# Shaping a minibinder for a Nocardia helix-turn-helix protein

Our target was a helix-turn-helix protein from Nocardia: MHLGTGAEGPRTTTTADEAAGAGQLAERQRLGELIRDARERAGLSKRAAARRAGISEGRWRQLEDGYEQAHGRRTPANATRATLVRMAQAISLPPAELLRAAGFAPDSAAEVVDVTGLRPDEVARVREFVRFLRYERAALQR

Our starting minibinder was: NEAMIRLLRGFAAFLRLRIAETRRQVESAKRKGSKGYAEDYASDLRELQGVLRAVQEMIRALM

The predicted pose of the binder on its target:
């Protein structure tokens, strides 16, 4: 009768996982620099930019720094698509540029519709209406 | 105005589905300890709720 031991040893990160993690952190730091540069060109404090984007100043800082810190660890700071759109709008950066830099696939409909001059709530309304029309079309094709 | 009201009611129903999905994403992110995503989804949820309110007001104005 074998009494198996529990853990075999400490969990280890593979070299490929470590390289991927380092690459993502570097990518998020470059994204954060893009955000910071655009914010500074717009003459906005982090607090003012975050208020315009509807997120906390602390969340804005994390995304500019490129990392979150919890329990003594740094992880890449990733955001939802919608939050990145609001951030780009807050600092007058084309949302498509920021989304591409963050690794999101292009959205052809968003790139065609000119939302310059619209408030963030109005842009959200347009975006969701496009999603609705796509949903309706898919239902009809069944 | 009836055709427009029907369109806006469809849109509002779709927005309610999006809101329900986003609420689940907030809760899922919280369970996973993903504080950044939880905050983002909560912000996204507030935005969707604002869009729904605006659509509901448009419907009222046309009735």
């Amino acid at each position: 009768m074998h009494l198996g031991t529990g853990a075999e040893g400490p969990r280890t990160t593979t070299t490929a996982d470590e390289a991927a993690g380092a690459g993502q952190l570097a990518e998020r730091q470059r994204l954060g620099e893009l955000i910071r540069d655009a914010r500074e060109r717009a003459g906005l404090s982090k607090r003012a930019a975050a208020r315009r984007a509807g997120i906390s100043e602390g969340r804005w800082r994390q995304l500019e720094d490129g990392y979150e810190q919890a329990h003594g660890r740094r992880t890449p700071a990733n955001a939802t698509r919608a939050t990145l759109v609001r951030m780009a709008q807050a600092i007058s950066l084309p949302p498509a540029e920021l989304l591409r830099a963050a690794g999101f696939a292009p959205d052809s409909a968003a790139e065609v519709v000119d939302v310059t001059g619209l408030r963030p709530d109005e842009v959200a309304r347009v975006r969701e209406f496009v999603r609705f029309l796509r949903y309706e079309r898919a239902a009809l094709q069944r | 105005n009836e055709a427009m009201i029907r369109l806006l009611r469809g849109f509002a129903a779709f927005l309610r589905l999006r809101i329900a999905e986003t609420r689940r994403q907030v809760e899922s992110a919280k369970r996973k300890g993903s504080k950044g995503y939880a905050e983002d989804y909560a912000s996204d949820l507030r935005e969707l709720q604002g869009v729904l309110r605006a659509v509901q007001e448009m419907i009222r104005a046309l009735m």

Every structure and binding outcome here came from computation, and none from experiment.

## The two binder helices

The first round combined L15M, D40W and Y41D, and the modelled interface deteriorated, so the swaps were dropped. Binder Leu15 had rested on target Glu128 and binder Tyr41 on Thr80, while binder Asp40 formed a salt bridge with Arg59 and a hydrogen bond to the Thr80 backbone. The variant could not be placed reliably. Losing that carboxylate was a plausible cause, though not an isolated one.

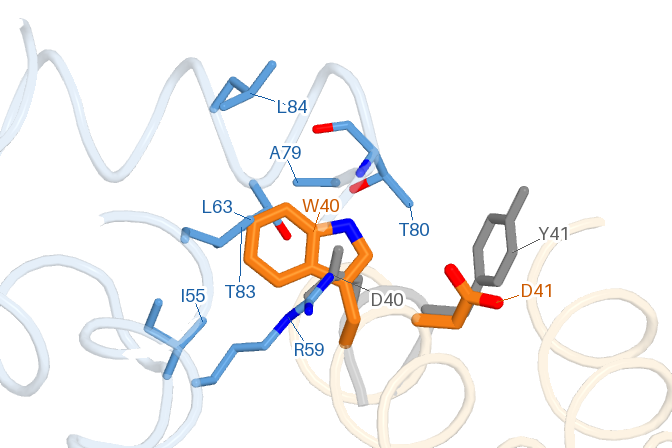
D40W and Y41D, overlaid on the earlier pose near target Arg59, Thr80 and Thr83, with old side chains gray, new ones orange and target residues blue. Only one of the repeated predictions is pictured each time, with dashes for its possible hydrogen bonds; the discussion ignores those that don't recur across predictions.

Round two, L7F, F14L and E39K, was predicted to weaken binding. Binder Leu7 and Phe14 had covered an aromatic patch around target Phe132, and binder Glu39 had hydrogen-bonded to target Ser56 beside Arg59. A lysine might have repelled that arginine, but there was no trustworthy pose to check.

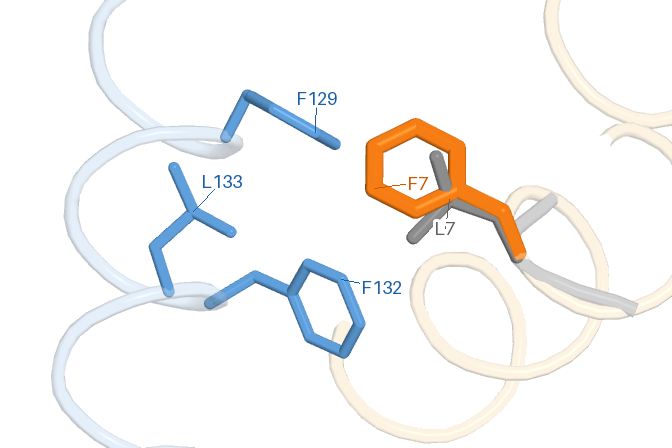
L7F, overlaid on the earlier pose near target Phe129, Phe132 and Leu133.

## The rim and the target's N-terminal stretch

With K32R in round three, the modelled interface improved. Binder Lys32 had lacked a steady partner, whereas arginine, with its broad charged tip, formed a salt bridge with target Glu8. Binder Tyr37 and Tyr41 also met Glu8, suggesting a shared grip on this stretch. The variant became the parent sequence, the base for further swaps.

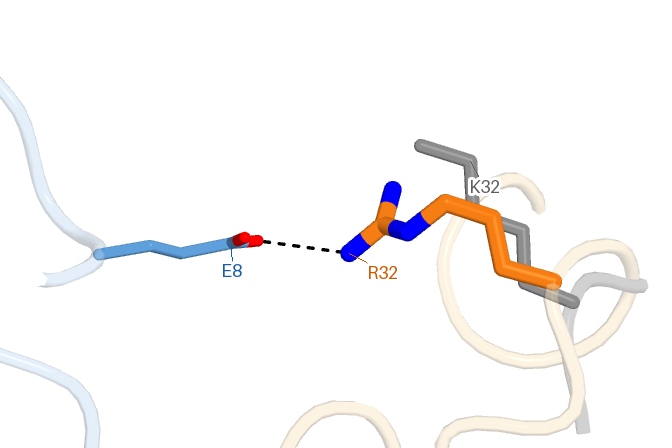
K32R beside target Glu8.

Round four brought A3E, S34Y and M58E, which were expected to help and were kept. Binder Met58 had only grazed target Arg125, and none of the new side chains made a steady contact. Elsewhere, binder Arg32 and Tyr37 moved from target Glu8 to Glu18, and binder Tyr41 from Ala7 to Asp17. The benefit may have been indirect.

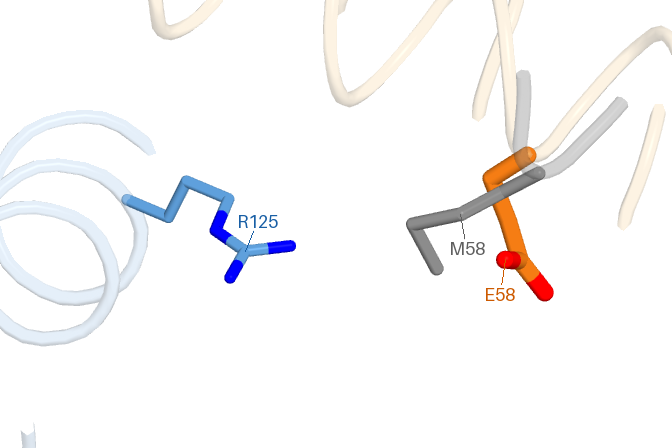
M58E near target Arg125.

N1S, in round five, left predicted binding essentially unchanged and was not adopted. Neither residue at the binder's tip engaged the target.

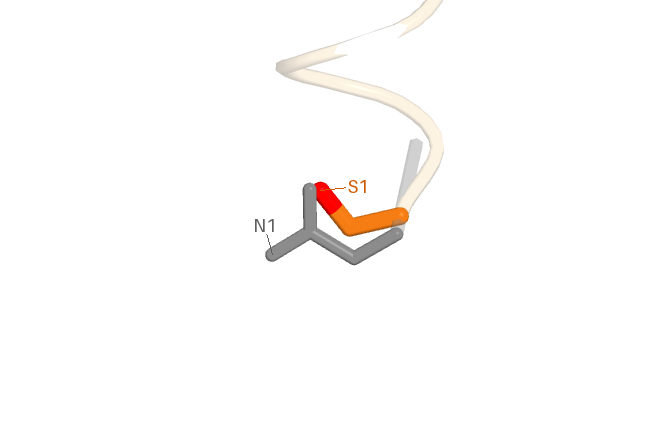
N1S, with no target residue close enough to draw.

## Around target Arg86 and the aromatic patch

Round six tried E47Q, which was expected to reduce affinity. On the binder's second helix, glutamine still lay against target Arg86 and Ala124, but the glutamate's salt bridges to Arg86 and Arg127 were gone. Since the two side chains are similar in size, charge probably mattered in this pose.

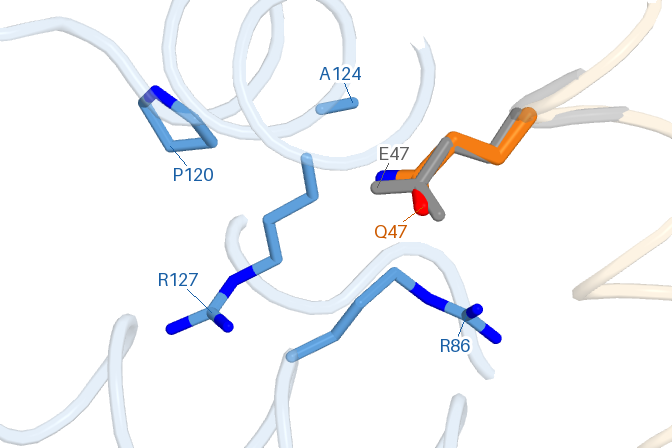
E47Q among target Arg86, Ala124 and Arg127.

In round seven came F11T, S43P and R46K, and the modelled interface deteriorated sharply. The binder took a different pose. Its Thr11 barely reached the aromatic patch where Phe11 had sat, Pro43 lost serine's hydrogen bonds to target Thr83 and Arg86, and Lys46 lost arginine's bond to the target Gly54 backbone. Proline may also have distorted the helix.

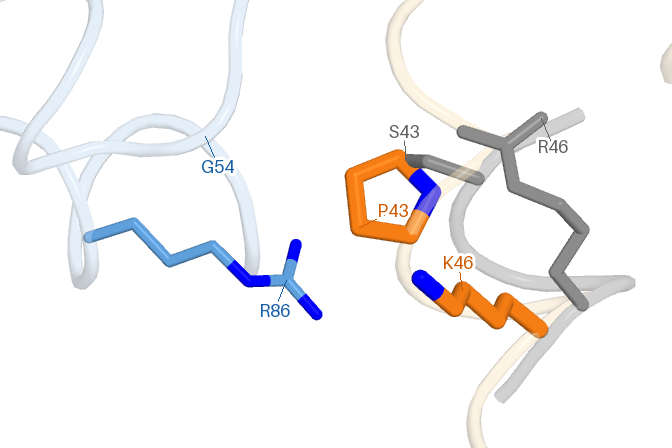
S43P and R46K near target Gly54 and Arg86, with the old binder overlaid on the new pose.

Round eight's F14I, G36N and D44E were predicted to weaken binding greatly. Binder Asn36 gained a hydrogen bond to target Glu68, but binder Ile14 and Phe11 left the aromatic patch. Binder Glu44 kept only its contact with target Ala82, losing aspartate's bonds to Thr80, Thr83 and Arg86. One extra methylene may have spoiled that fit, although the other swaps could share the blame.

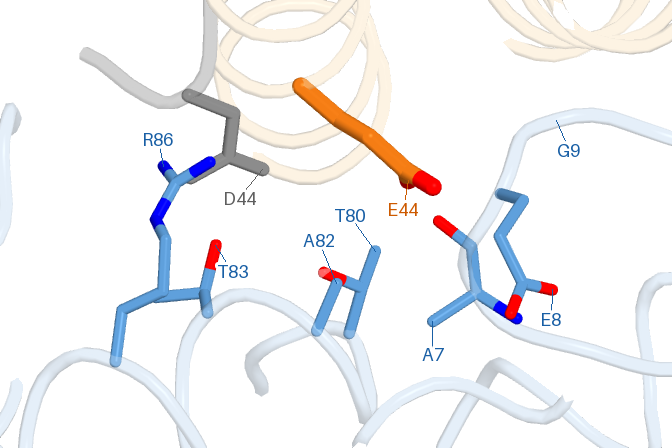
D44E among target Thr80, Ala82, Thr83 and Arg86.

For round nine, the swaps were F14Y, G36S and V51N, and they were expected to hurt badly. All added polarity to the binder: at Phe14 against the aromatic patch, at Gly36 beside target Arg59, and at Val51 against target Ala124 and Arg125. Without a dependable pose, the cause stayed open.

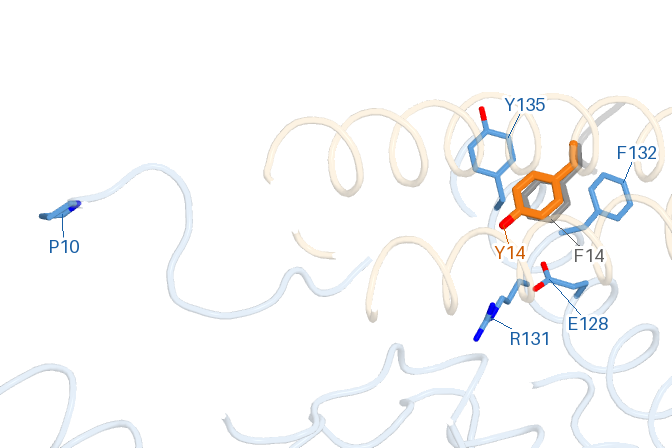
F14Y near target Arg131, Phe132 and Tyr135.

Round ten made L15F, L17A and R46E, and the modelled interface deteriorated markedly. These binder positions lost, respectively, packing against target Glu128, a light touch on Tyr135 and the hydrogen bond to the Gly54 backbone. Glutamate cannot donate that bond as arginine can, which may have contributed.

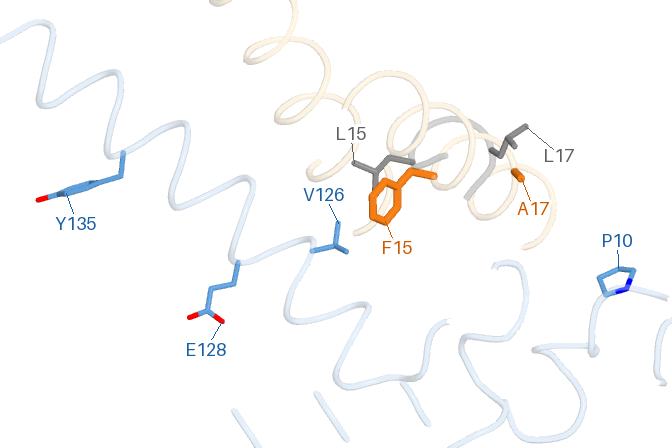
L15F and L17A near target Val126, Glu128 and Tyr135.

Round eleven joined F14L, K35P and E47Q, which were predicted to strengthen binding and entered the parent sequence. The binder shifted: its Leu14 made no steady contact, Phe11 left target Phe132, and Gln47 again lacked the salt bridges. Meanwhile, binder Arg18 gained a salt bridge to target Asp17. Binder Pro35 had no partner but might have steadied the start of the second helix. The contacts explained this result poorly. Remember that E47Q alone had been unfavorable, so a swap's solo result need not predict a combination.

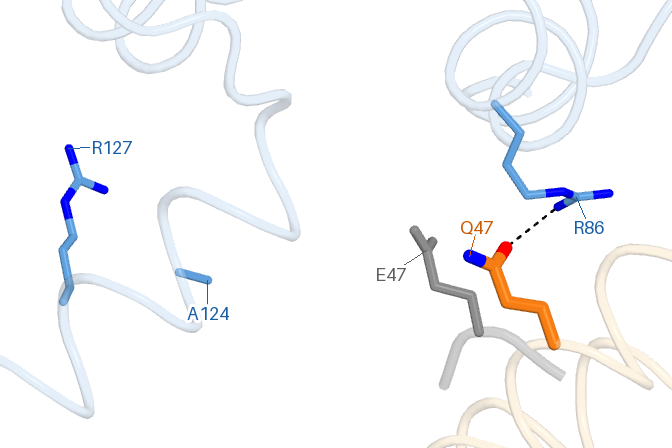
E47Q beside target Arg86, Ala124 and Arg127.

L14F, L15E and Q25M followed in round twelve and were expected to reduce affinity. Binder Phe14 recovered the aromatic patch, but Glu15 sat against the like-charged target Glu128, and Met25 only brushed target Glu18. Binder Arg18 traded target Asp17 for Glu128, and hydrogen bonds to target Arg86 and Thr80 were lost. Aromatic packing apparently could not offset those changes.

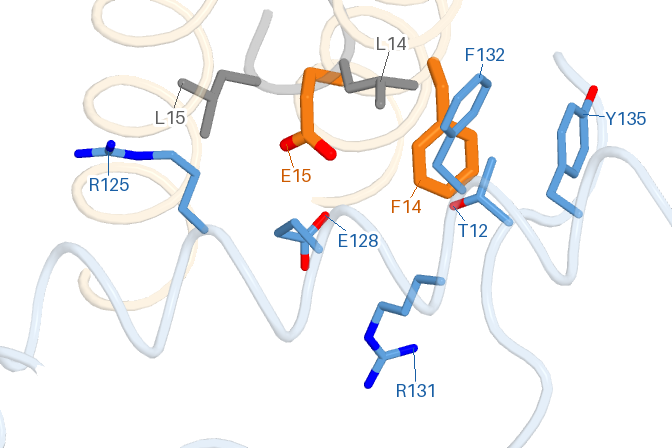
L14F and L15E near target Glu128, Arg131, Phe132 and Tyr135.

## The target's loops and the side chains near them

Round thirteen introduced Y37P, E39Q and L48Q, with a large predicted weakening of binding. Binder Tyr37 had spread across target Glu18, Asn78, Ala79 and Thr80, a surface that proline hardly reached. Binder Gln39 lost the hydrogen bond to target Ser56, while position 48 remained unengaged. Links to target Asp17 and Glu18 also broke, so the ring may have helped hold these loops against the binder.

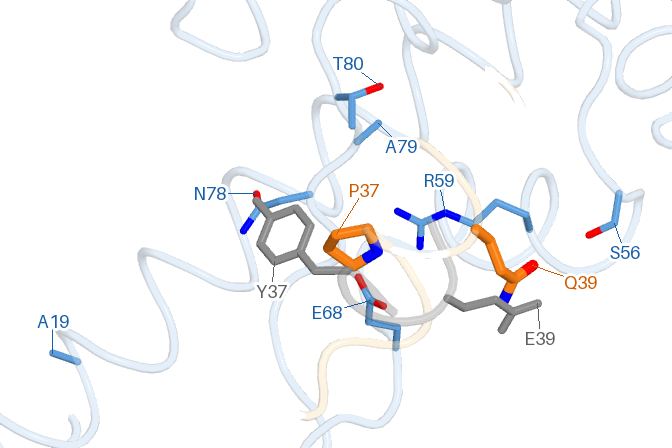
Y37P and E39Q near target Ser56, Arg59, Asn78 and Thr80.

In round fourteen, S28E alone was expected to hurt severely. Neither side chain had a steady target contact, yet the pose shifted and binder Arg18 and Arg32 lost their salt bridges to target Asp17 and Glu18. Perhaps the added negative charge repelled that acidic stretch.

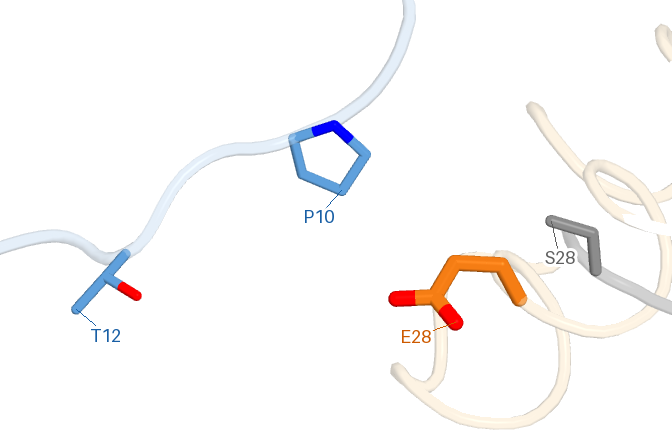
S28E near target Pro10 and Thr12.

With L7Q, R18L and R46Q in round fifteen, the modelled interface deteriorated. Binder Leu7 and Arg46 had only light contacts to lose, but Leu18 could not replace arginine's salt bridge to target Asp17. That loss was a likely contributor, and hydrogen bonds from the second helix to target Arg86 and Thr80 disappeared too.

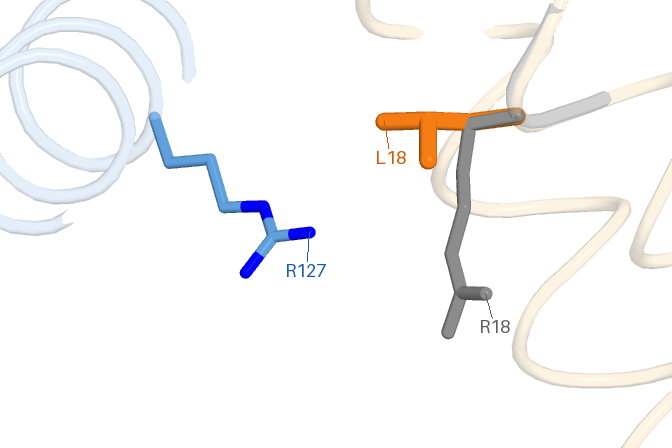
R18L near target Arg127, with the old binder overlaid on the new pose.

Round sixteen repeated N1S, and predicted affinity held about level, so the parent sequence stood. The binder's tip remained free, although a shift brought its Phe11 against target Val126.

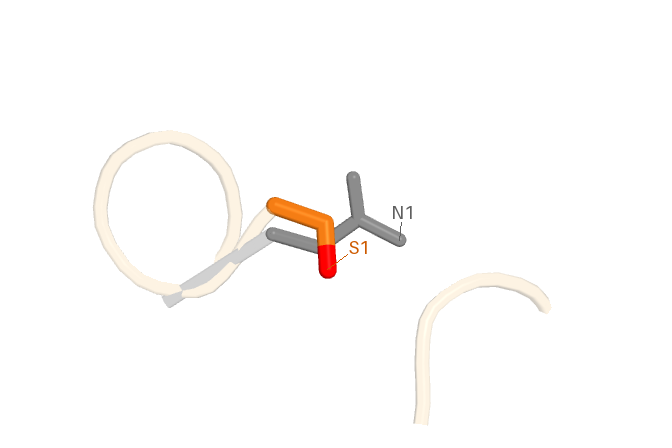
N1S, with the old binder overlaid on the new pose and no target residue near enough to draw.

Round seventeen's G33Y was expected to reduce affinity substantially. Gly33, in the binder's connecting loop, had skimmed target His71. Tyrosine found no steady partner, and the salt bridges to target Asp17 and Glu18 vanished. The turn may have needed glycine's small size or backbone freedom.

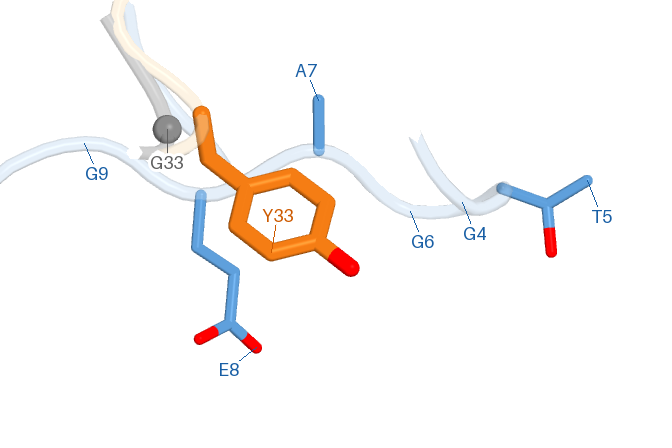
G33Y near target Gly4 through Gly9, with the old binder overlaid on the new pose.

In round eighteen, L48F was predicted to strengthen binding and was kept. Binder Leu48 had made no steady contact, while the larger ring lightly touched target Ala82 and Thr116, and binder Ser43 regained a hydrogen bond to Thr83. Such faint ring contacts suggested that the gain came through a reseated helix.

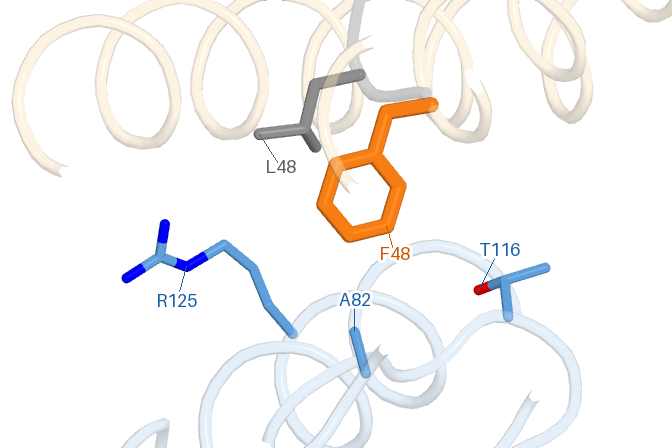
L48F near target Ala82, Thr116 and Arg125.

## The whole interface

The best design carried A3E, F14L, K32R, S34Y, K35P, E47Q, L48F and M58E. Its interface was confidently modelled and greatly improved over the start, and its sequence was: NEEMIRLLRGFAALLRLRIAETRRQVESAKRRGYPGYAEDYASDLRQFQGVLRAVQEEIRALM

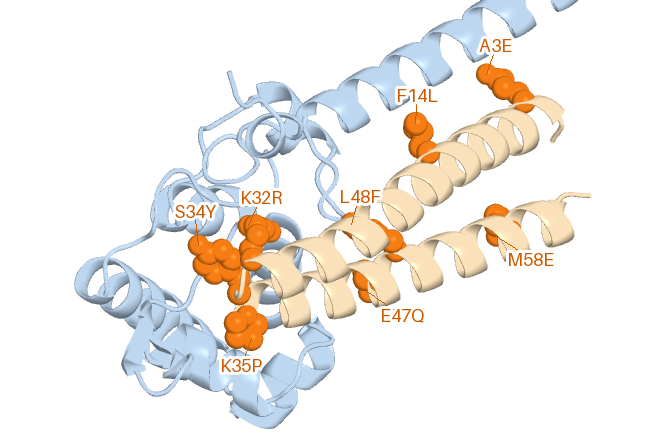
The final complex, with the target pale blue, the binder pale orange and side chains that differ from the start as orange spheres.

So what did the predictions favor? At the center, they favored a polar second helix on the binder, with short acids at Asp40 and Asp44 pairing with target Arg59 and Arg86 and hydrogen-bonding around Thr80. Binder Glu39, Ser43 and Arg46 added hydrogen bonds, Gly36 offered its backbone, and the aromatic Tyr37 and Tyr41 lay between target Thr80 and Glu18. Phenylalanine was preferred to leucine at binder position 48.

On the first helix, they favored positive side chains, Arg18 and Arg32, facing target Asp17 and Glu18. In the final model, binder Glu3, Arg6 and Glu21 also paired with target Arg137, Glu136 and Arg119, and binder Leu7 lay against Val130 and Leu133, though no round isolated these contacts. Aromatic packing from binder position 14 proved dispensable in that pose.

The predictions most clearly disfavored glutamate at binder position 28 and tyrosine at 33. With less certainty, because the swaps came in groups, they argued against proline at 37 or 43 and against replacing Arg18, Glu39, Asp40 or Asp44.